# Antibody Fv design against Wolbachia BolA

The binder covered a surface of the stress-induced morphogen BolA, from an unclassified Wolbachia, formed by the N-terminal helix and the edge of the neighbouring strand. All structures and binding verdicts here came from computation, and none was measured.

Target sequence: MVIVIHELGEIIRQLFSDADIKINDLAGDDSHYYLKITSKHFLEKTKIEQYRIAYKALEGQSIHALQLETST

Starting design: VH: EVQLVESGGGLVQPGGSLRLSCVASGLTFRYYESSWVRQAPGKGLEWVSAITGYKGYTYYSDSVKGRFTISRDSSMNTLYLQMDSLRVEDTAVYFCARPPEDPRTVDYRSDDRFHYWGQGTLVTVSS VL: QSVVTQPPSVSAAPGQKVTISCSGGSFLKDSPYVSWYQQLPGTAPKLLIYDNNKRPSGIPDRFSGSKSGTSATLDITGLQTGDEADYYCGTIDNSRNTVVFGGGTKLTVL

Backbone model:
Amino acid sequence: MVIVIHELGEIIRQLFSDADIKINDLAGDDSHYYLKITSKHFLEKTKIEQYRIAYKALEGQSIHALQLETST
Amino acid sequence: EVQLVESGGGLVQPGGSLRLSCVASGLTFRYYESSWVRQAPGKGLEWVSAITGYKGYTYYSDSVKGRFTISRDSSMNTLYLQMDSLRVEDTAVYFCARPPEDPRTVDYRSDDRFHYWGQGTLVTVSS
Amino acid sequence: QSVVTQPPSVSAAPGQKVTISCSGGSFLKDSPYVSWYQQLPGTAPKLLIYDNNKRPSGIPDRFSGSKSGTSATLDITGLQTGDEADYYCGTIDNSRNTVVFGGGTKLTVL
Repeated sequence: MVIVIHELGEIIRQLFSDADIKINDLAGDDSHYYLKITSKHFLEKTKIEQYRIAYKALEGQSIHALQLETST
Repeated sequence: EVQLVESGGGLVQPGGSLRLSCVASGLTFRYYESSWVRQAPGKGLEWVSAITGYKGYTYYSDSVKGRFTISRDSSMNTLYLQMDSLRVEDTAVYFCARPPEDPRTVDYRSDDRFHYWGQGTLVTVSS
Repeated sequence: QSVVTQPPSVSAAPGQKVTISCSGGSFLKDSPYVSWYQQLPGTAPKLLIYDNNKRPSGIPDRFSGSKSGTSATLDITGLQTGDEADYYCGTIDNSRNTVVFGGGTKLTVL
């Protein structure tokens, strides 16, 4: 089942309630997303740690491809 | 043609209840955050409540928490505001509002969420 | 307790320029974008500016917005008598999932 971009946005917003979140549907196909999360949860963490936090939070979602950017 | 139309306002005594409706045509409440904003006579705008488009998470201003409930019908063409335990200070014109259609992006920093507005419905809370 | 403030009124003659401020201190420095609304007497608000400086379709370019540091401004040039209205700034408090409006500015065109 393919996730709609606004469903993805709500899920991420719930998980990172302090965050600024931007999502683009890169190909218009509900399958390939760019995701940027700006959150205080990433303060004093390495980029690798930030990515692990983000990917773990998205575990179990039906996302075929994700281009991820994390920021503080 | 996109249109939002509020109804259900009227005169009610303190402690009473009203249910406001906002009927959409040319657009839907599915997938898009939808909001109520109010304006007391001669006063500024005050955000009241919002409901998210997918999971239906609800958010309320502190002034209405525990007294007001935002909801939608199953067809996603009508937004509701159930108002209980009404107070004189709830007297206002109530507007519904919604962002423009955007199937390709979500940006929670963006604040075009009050792009579409209804014309409002007046609620008067008075003895 | 609005965290953003606006002057209660401004006035200018037709053809002139007016600037309306929206001040929020550190809240606006770290906050999402600012929006601006026009409310003509007896009508619903109308979105003039979103994301600090973008105009929805149908808004003329004599309306412009900016945000710098702790404040935002709405500039209206070539004032017309039809611009006489209340103007509100708004922004989002992501940490509380709430929206904050300024107190409004009444523009009088003399």

Numbering runs sequentially along each chain, without an antibody scheme. Binder residues are marked heavy or light, and all others belong to the target. At the start, CDR-H2 gathered around Glu10 on the helix, CDR-H3 ran along the strand from Asp20 to Asp25, and CDR-L3 reached Arg13 and Asp20.

1. The first variant combined heavy G53P and heavy D107S. The glycine had hydrogen-bonded to Glu10 through its backbone, and the aspartate had rested against Lys22. With both changes in the sequence, predicted affinity was lower, so the start remained the working design. The variant could not be placed reliably. Proline lacks a backbone NH and may have disturbed the hold on Glu10, though the two changes were not separated.

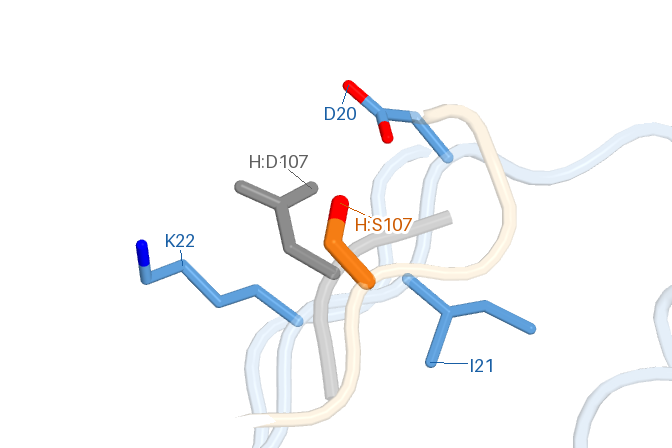
Heavy D107S near Asp20, Ile21 and Lys22, with the old side chain in gray, the new one in orange and target residues in blue. Here and below, any dashes link polar atoms that lie close in one sampled model; the description keeps to bonds found in a majority of the models.

2. Heavy Y54R came with heavy R109K. The tyrosine had lain against Glu7 with its backbone bonded to Glu10, while the arginine had formed a salt bridge with Asp20. The predicted call was reduced binding, and the pair was dropped. No dependable pose emerged to explain why. Both new side chains were positive and replaced residues facing acidic partners, so matching charges was evidently not enough.

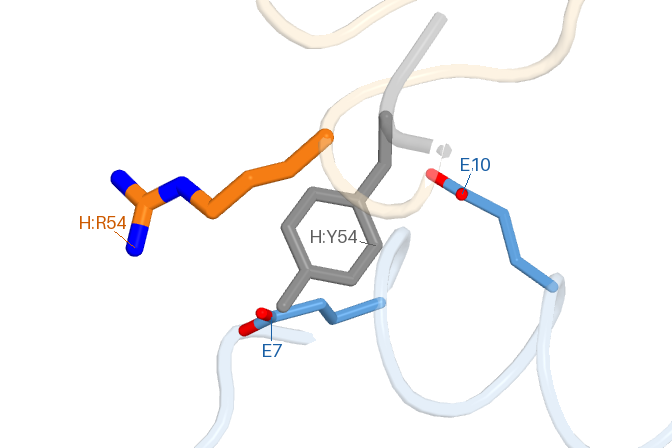
Heavy Y54R beside Glu7 and Glu10.

3. Heavy Y57V and heavy D107V replaced residues that had touched Gln14 and Lys22, respectively. Applied to the working design, they disfavored modelled binding and were set aside. The binder's position became uncertain. Valine may have been too short to cover Gln14 as the ring had, but either change could have been responsible.

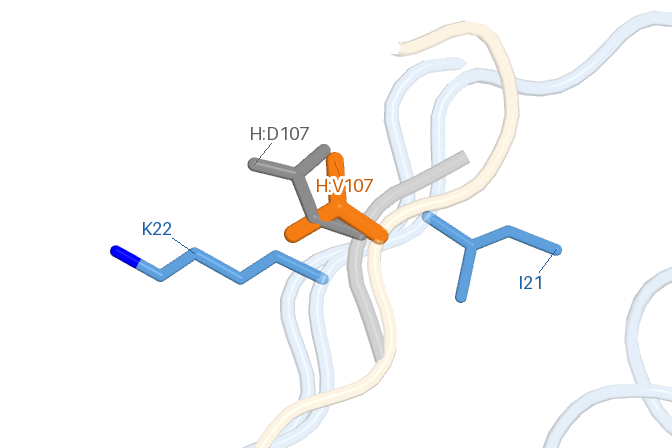
Heavy D107V beside Ile21 and Lys22.

4. Heavy Y57H alone altered the CDR-H2 ring next to Gln14. The computed verdict was destabilizing for binding, and the tyrosine stayed. There was no trustworthy structure to inspect. Since histidine is also aromatic, the position probably benefited from tyrosine's greater size or its hydroxyl, a reading that also fitted the valine variant.

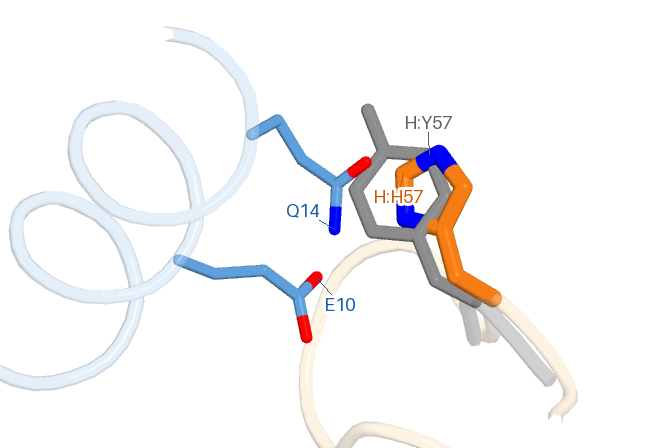
Heavy Y57H with Glu10 and Gln14.

5. Heavy Y108N changed a CDR-H3 tyrosine that had spanned helix and strand. It had contacted Gly9, Arg13 and Ile21, hydrogen-bonded to the backbone of Gly9 and Glu10, and paired its own backbone with Ile21. Once asparagine was in place, predicted affinity was higher, and this became the working design. The asparagine gave up the helix, kept the pairing, and lay against Asp20 and Ile21 while hydrogen-bonding to the backbone of Ala19 and Ile21. A short amide likely suited the exposed backbone groups at the strand's edge.

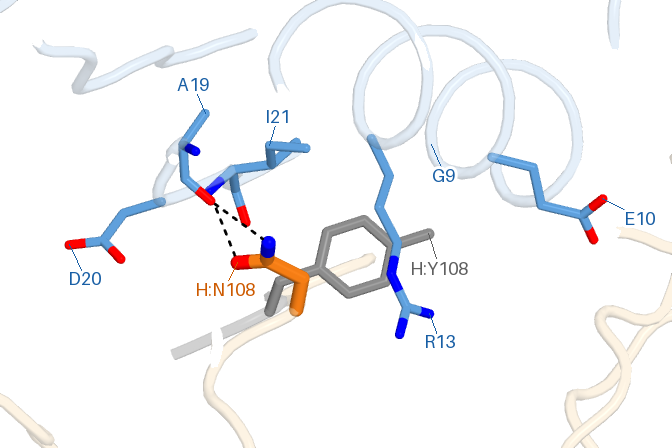
Heavy Y108N among Gly9, Glu10, Arg13, Ala19, Asp20 and Ile21.

6. Heavy R104Y was paired with light N94R. The heavy arginine had paired backbones with Asp25, made further hydrogen bonds to the backbone of Asp25 and Leu26, and touched Gly28. The light asparagine had by then been bonded to the backbone of Ala19. The prediction was greatly reduced binding, and neither change was kept. The complex could not be modelled with confidence. Tyrosine cannot reproduce arginine's spread of hydrogen-bond donors, which offered one plausible cause.

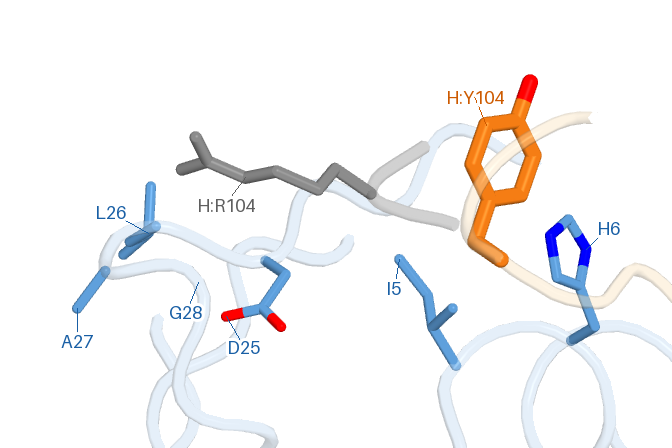
Heavy R104Y laid onto the earlier design's pose, near Ile5, His6 and Asp25 through Gly28.

7. This variant carried heavy Y54A and heavy V106W. The tyrosine had covered Val4, His6 and Glu7, and the valine had sat among Ile5, His6 and Ile23. On the working design, the pair strongly favored predicted binding and was carried forward. Tryptophan retained the valine's contacts and backbone pairing with Ile23, and extended to Gly9, Arg13 and Ile21. Alanine kept the backbone bond to Glu10 and still met His6 and Glu7. Heavy Tyr31 gained contact with Val4 and His6, while heavy Asn108 drew away from Asp20. The large indole probably filled the groove between helix and strand, including space vacated by heavy Tyr108, although the alanine may have contributed too.

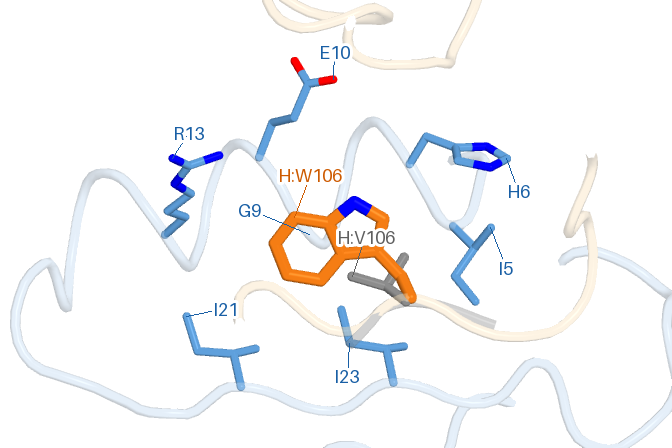
Heavy V106W among Ile5, His6, Gly9, Arg13, Ile21 and Ile23.

8. Heavy Y32H and heavy T52S altered a tyrosine lying against His6 and a threonine that touched and hydrogen-bonded to Glu10. The modelled verdict was destabilizing, and both were discarded. Serine preserved the Glu10 contacts, but histidine found no lasting partner. Heavy Asp102 also lost its backbone bond to His6, and heavy Tyr59 its contact with Arg13. Loosening around His6 seemed the likelier cause.

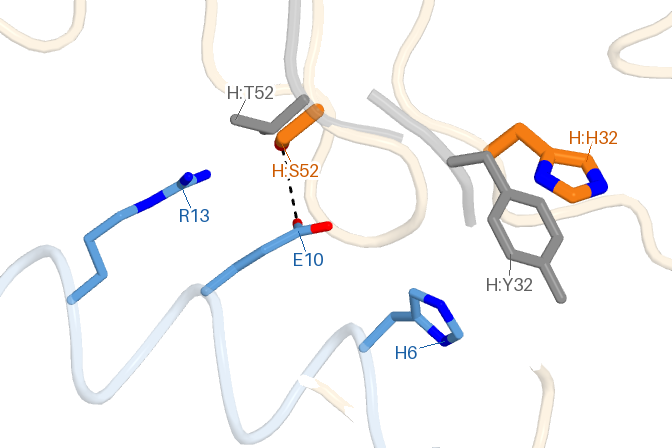
Heavy T52S and heavy Y32H with His6, Glu10 and Arg13.

9. Light N94R and light S95Y changed neighbours in CDR-L3. The asparagine had only grazed Ser17 and Asp18, and the serine had made no consistent contact. With these changes, expected affinity was higher, and both joined the working design. The arginine formed a salt bridge with Asp20, while the tyrosine found no stable contact. Heavy Arg109 lost its own bridge to Asp20, and heavy Tyr59 and heavy Arg113 no longer lay near Arg13. The new charge pair, with less repulsion between heavy Arg113 and Arg13, may explain the gain. The result also cast suspicion on heavy R104Y in variant 6.

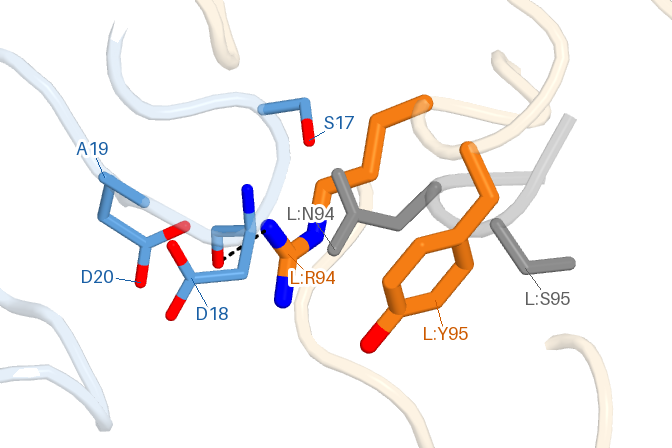
Light N94R and light S95Y near Ser17, Asp18, Ala19 and Asp20.

10. Heavy D107W was combined with light R94I. The aspartate had merely brushed Ile21 and Lys22, whereas the arginine had bridged to Asp20. The predicted call was much weaker binding, so the working design stood. The pose shifted, with the new tryptophan meeting His6, Gly9, Ile21 and Ile23 and its backbone bonding to Arg13. Isoleucine touched Asp18 and made a backbone bond to Ser17. Heavy Tyr31 lost Val4, heavy Tyr32 lost His6, and heavy Lys55 lost its salt bridge with Glu7. The second tryptophan may have competed with heavy Trp106 for the groove, compounding the loss of the Asp20 bridge.

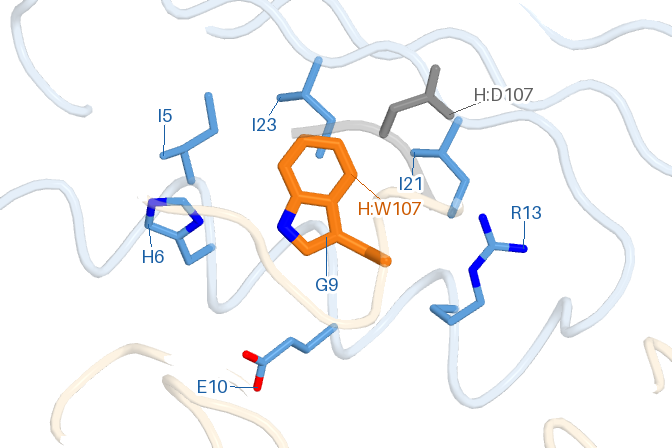
Heavy D107W near His6, Gly9, Arg13, Ile21 and Ile23, with the old binder laid onto the new pose.

11. Heavy G53H and heavy R104K replaced the glycine bonded to Glu10 and the arginine that engaged Asp25, Leu26 and Gly28. Applied together, they sharply disfavored computed binding and were not retained. Histidine lost the Glu10 bond and only skimmed Val4, while lysine kept just the backbone pairing with Asp25. Heavy Tyr31 parted from Val4, and heavy Asp102 lost its bond to His6. The CDR-H2 turn probably had little room for a side chain, and positive charge alone appeared not to replace arginine's hydrogen bonds.

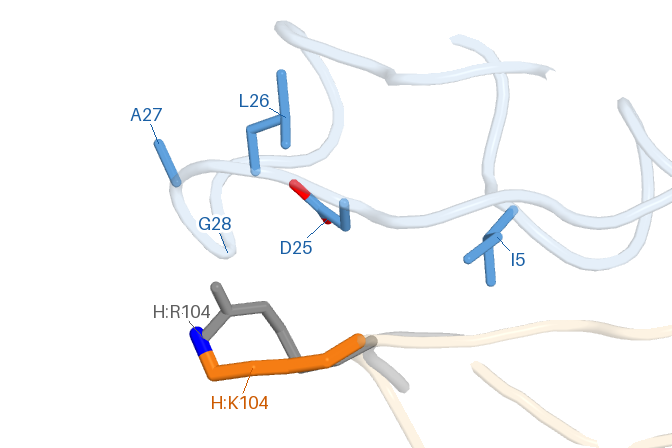
Heavy R104K near Ile5, Asp25, Leu26, Ala27 and Gly28.

12. Heavy W106V and light R94N restored starting residues in place of the tryptophan in the groove and the arginine at Asp20. The predicted verdict was strongly destabilizing, and the reversions were dropped. Valine held Ile5, His6 and Ile23 but fell short of Gly9, Arg13 and Ile21. Asparagine made only marginal contact with Ser17, Ala19 and Asp20. Both the emptier groove and the missing salt bridge likely mattered, in unknown proportions.

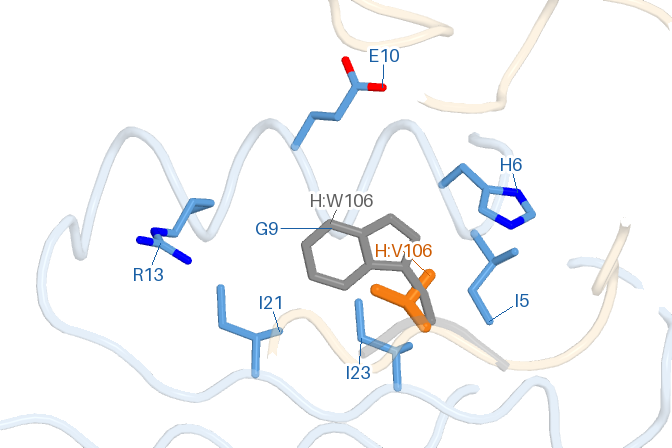
Heavy W106V among Ile5, His6, Gly9, Arg13, Ile21 and Ile23.

13. Heavy W106V was next paired with heavy N108Y. The tryptophan had spanned the groove, and the asparagine had bonded to the backbone of Ala19 and Ile21. With both reverted, modelled affinity was far lower, and the working design was unchanged. Valine again covered less, while tyrosine returned to Gly9, Glu10 and Arg13. Heavy Tyr59 and the like-charged heavy Arg113 also approached Arg13 again. The groove seemed better filled from heavy position 106, leaving heavy position 108 to bond along the strand.

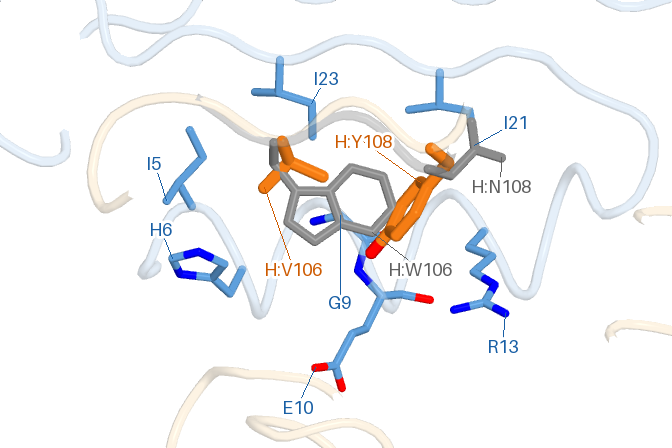
Heavy W106V and heavy N108Y with Ile5, His6, Gly9, Glu10, Arg13, Ile21 and Ile23.

14. Heavy Y57I and heavy W106D replaced the tyrosine against Glu10 and Gln14 and the tryptophan between helix and strand. The computed call was a large loss of binding, and neither was adopted. No reliable pose was found. A carboxylate would be costly to bury among Ile5, Ile21 and Ile23, and variant 4 suggested that losing the tyrosine added a cost of its own.

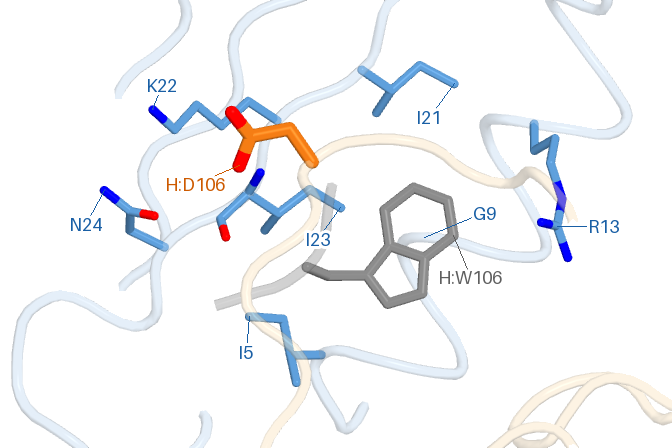
Heavy W106D laid onto the earlier design's pose, near Ile5, Gly9, Arg13 and Ile21 through Asn24.

15. Heavy N108K came with light R94Y. The asparagine had followed the strand's edge from Ala19 to Ile21, and the arginine had paired with Asp20. Added to the working design, the changes markedly disfavored predicted binding and were left out. Lysine stayed paired with Ile21 and bonded to the backbone of Ser17 and Ala19, while tyrosine scarcely reached Ser17. Heavy Arg109 regained its bridge to Asp20, but heavy Arg113 moved near Arg13. That bridge apparently could not offset the repulsion and the loss of the amide's fit and the light-chain charge pair.

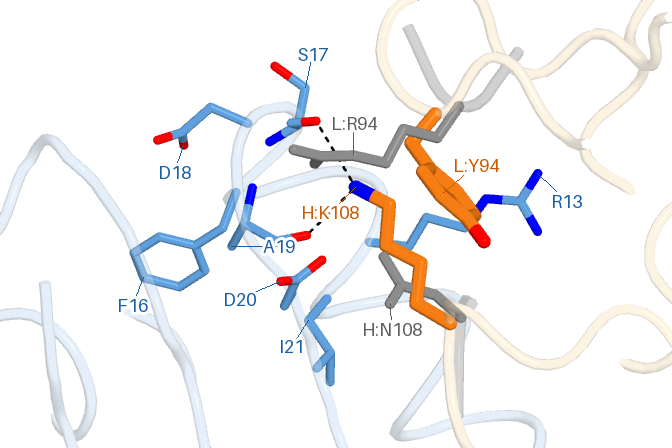
Heavy N108K and light R94Y near Arg13 and Phe16 through Ile21.

16. Light R94K alone changed the arginine that bridged to Asp20. The predicted verdict was roughly neutral for binding, and arginine was retained. Lysine kept the salt bridge and added a hydrogen bond to the backbone of Asp18. This position seemed chiefly to need a positive charge on a long side chain.

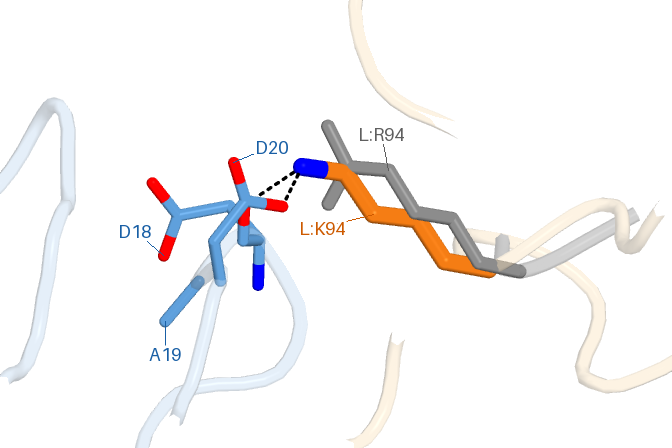
Light R94K beside Asp18, Ala19 and Asp20.

The best design overall was variant 9, carrying heavy Y54A, V106W and Y108N with light N94R and S95Y. It was predicted to bind far better than the start, and its interface was modelled with confidence.

Final design: VH: EVQLVESGGGLVQPGGSLRLSCVASGLTFRYYESSWVRQAPGKGLEWVSAITGAKGYTYYSDSVKGRFTISRDSSMNTLYLQMDSLRVEDTAVYFCARPPEDPRTWDNRSDDRFHYWGQGTLVTVSS VL: QSVVTQPPSVSAAPGQKVTISCSGGSFLKDSPYVSWYQQLPGTAPKLLIYDNNKRPSGIPDRFSGSKSGTSATLDITGLQTGDEADYYCGTIDRYRNTVVFGGGTKLTVL

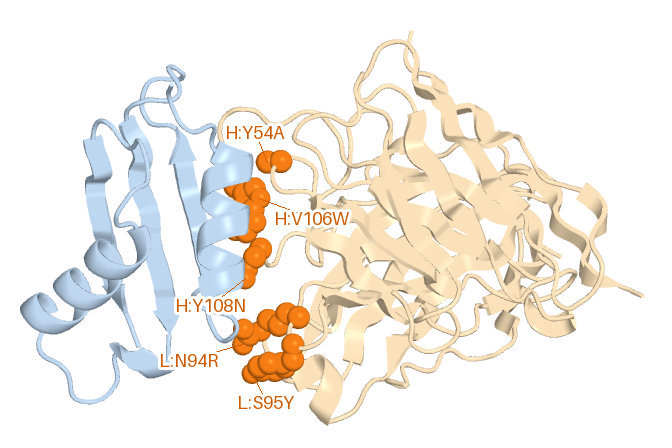
The whole final complex, with the target in pale blue, the binder in pale orange and side chains that differ from the start as orange spheres.

The predictions favored a CDR-H3 whose backbone paired with the strand at Ile21, Ile23 and Asp25. Along it, they preferred a large aromatic at heavy 106 to fill the groove, a short amide at heavy 108 for the strand's edge, and arginine at heavy 104 for the backbone of Asp25 and Leu26. Light 94 did best with arginine or lysine facing Asp20. On the helix, they favored a compact CDR-H2 turn around Glu10, with glycine at heavy 53 and alanine sufficient at heavy 54, flanked by tyrosines at heavy 32 and 57 against His6 and Gln14.

They disfavored a small or acidic residue at heavy 106, a second tryptophan at heavy 107, tyrosine or lysine at heavy 104 or 108, proline or bulk at heavy 53, and an uncharged light 94. Only heavy Y57H, heavy Y108N and light R94K were tried alone, so the other preferences were inferred from paired changes.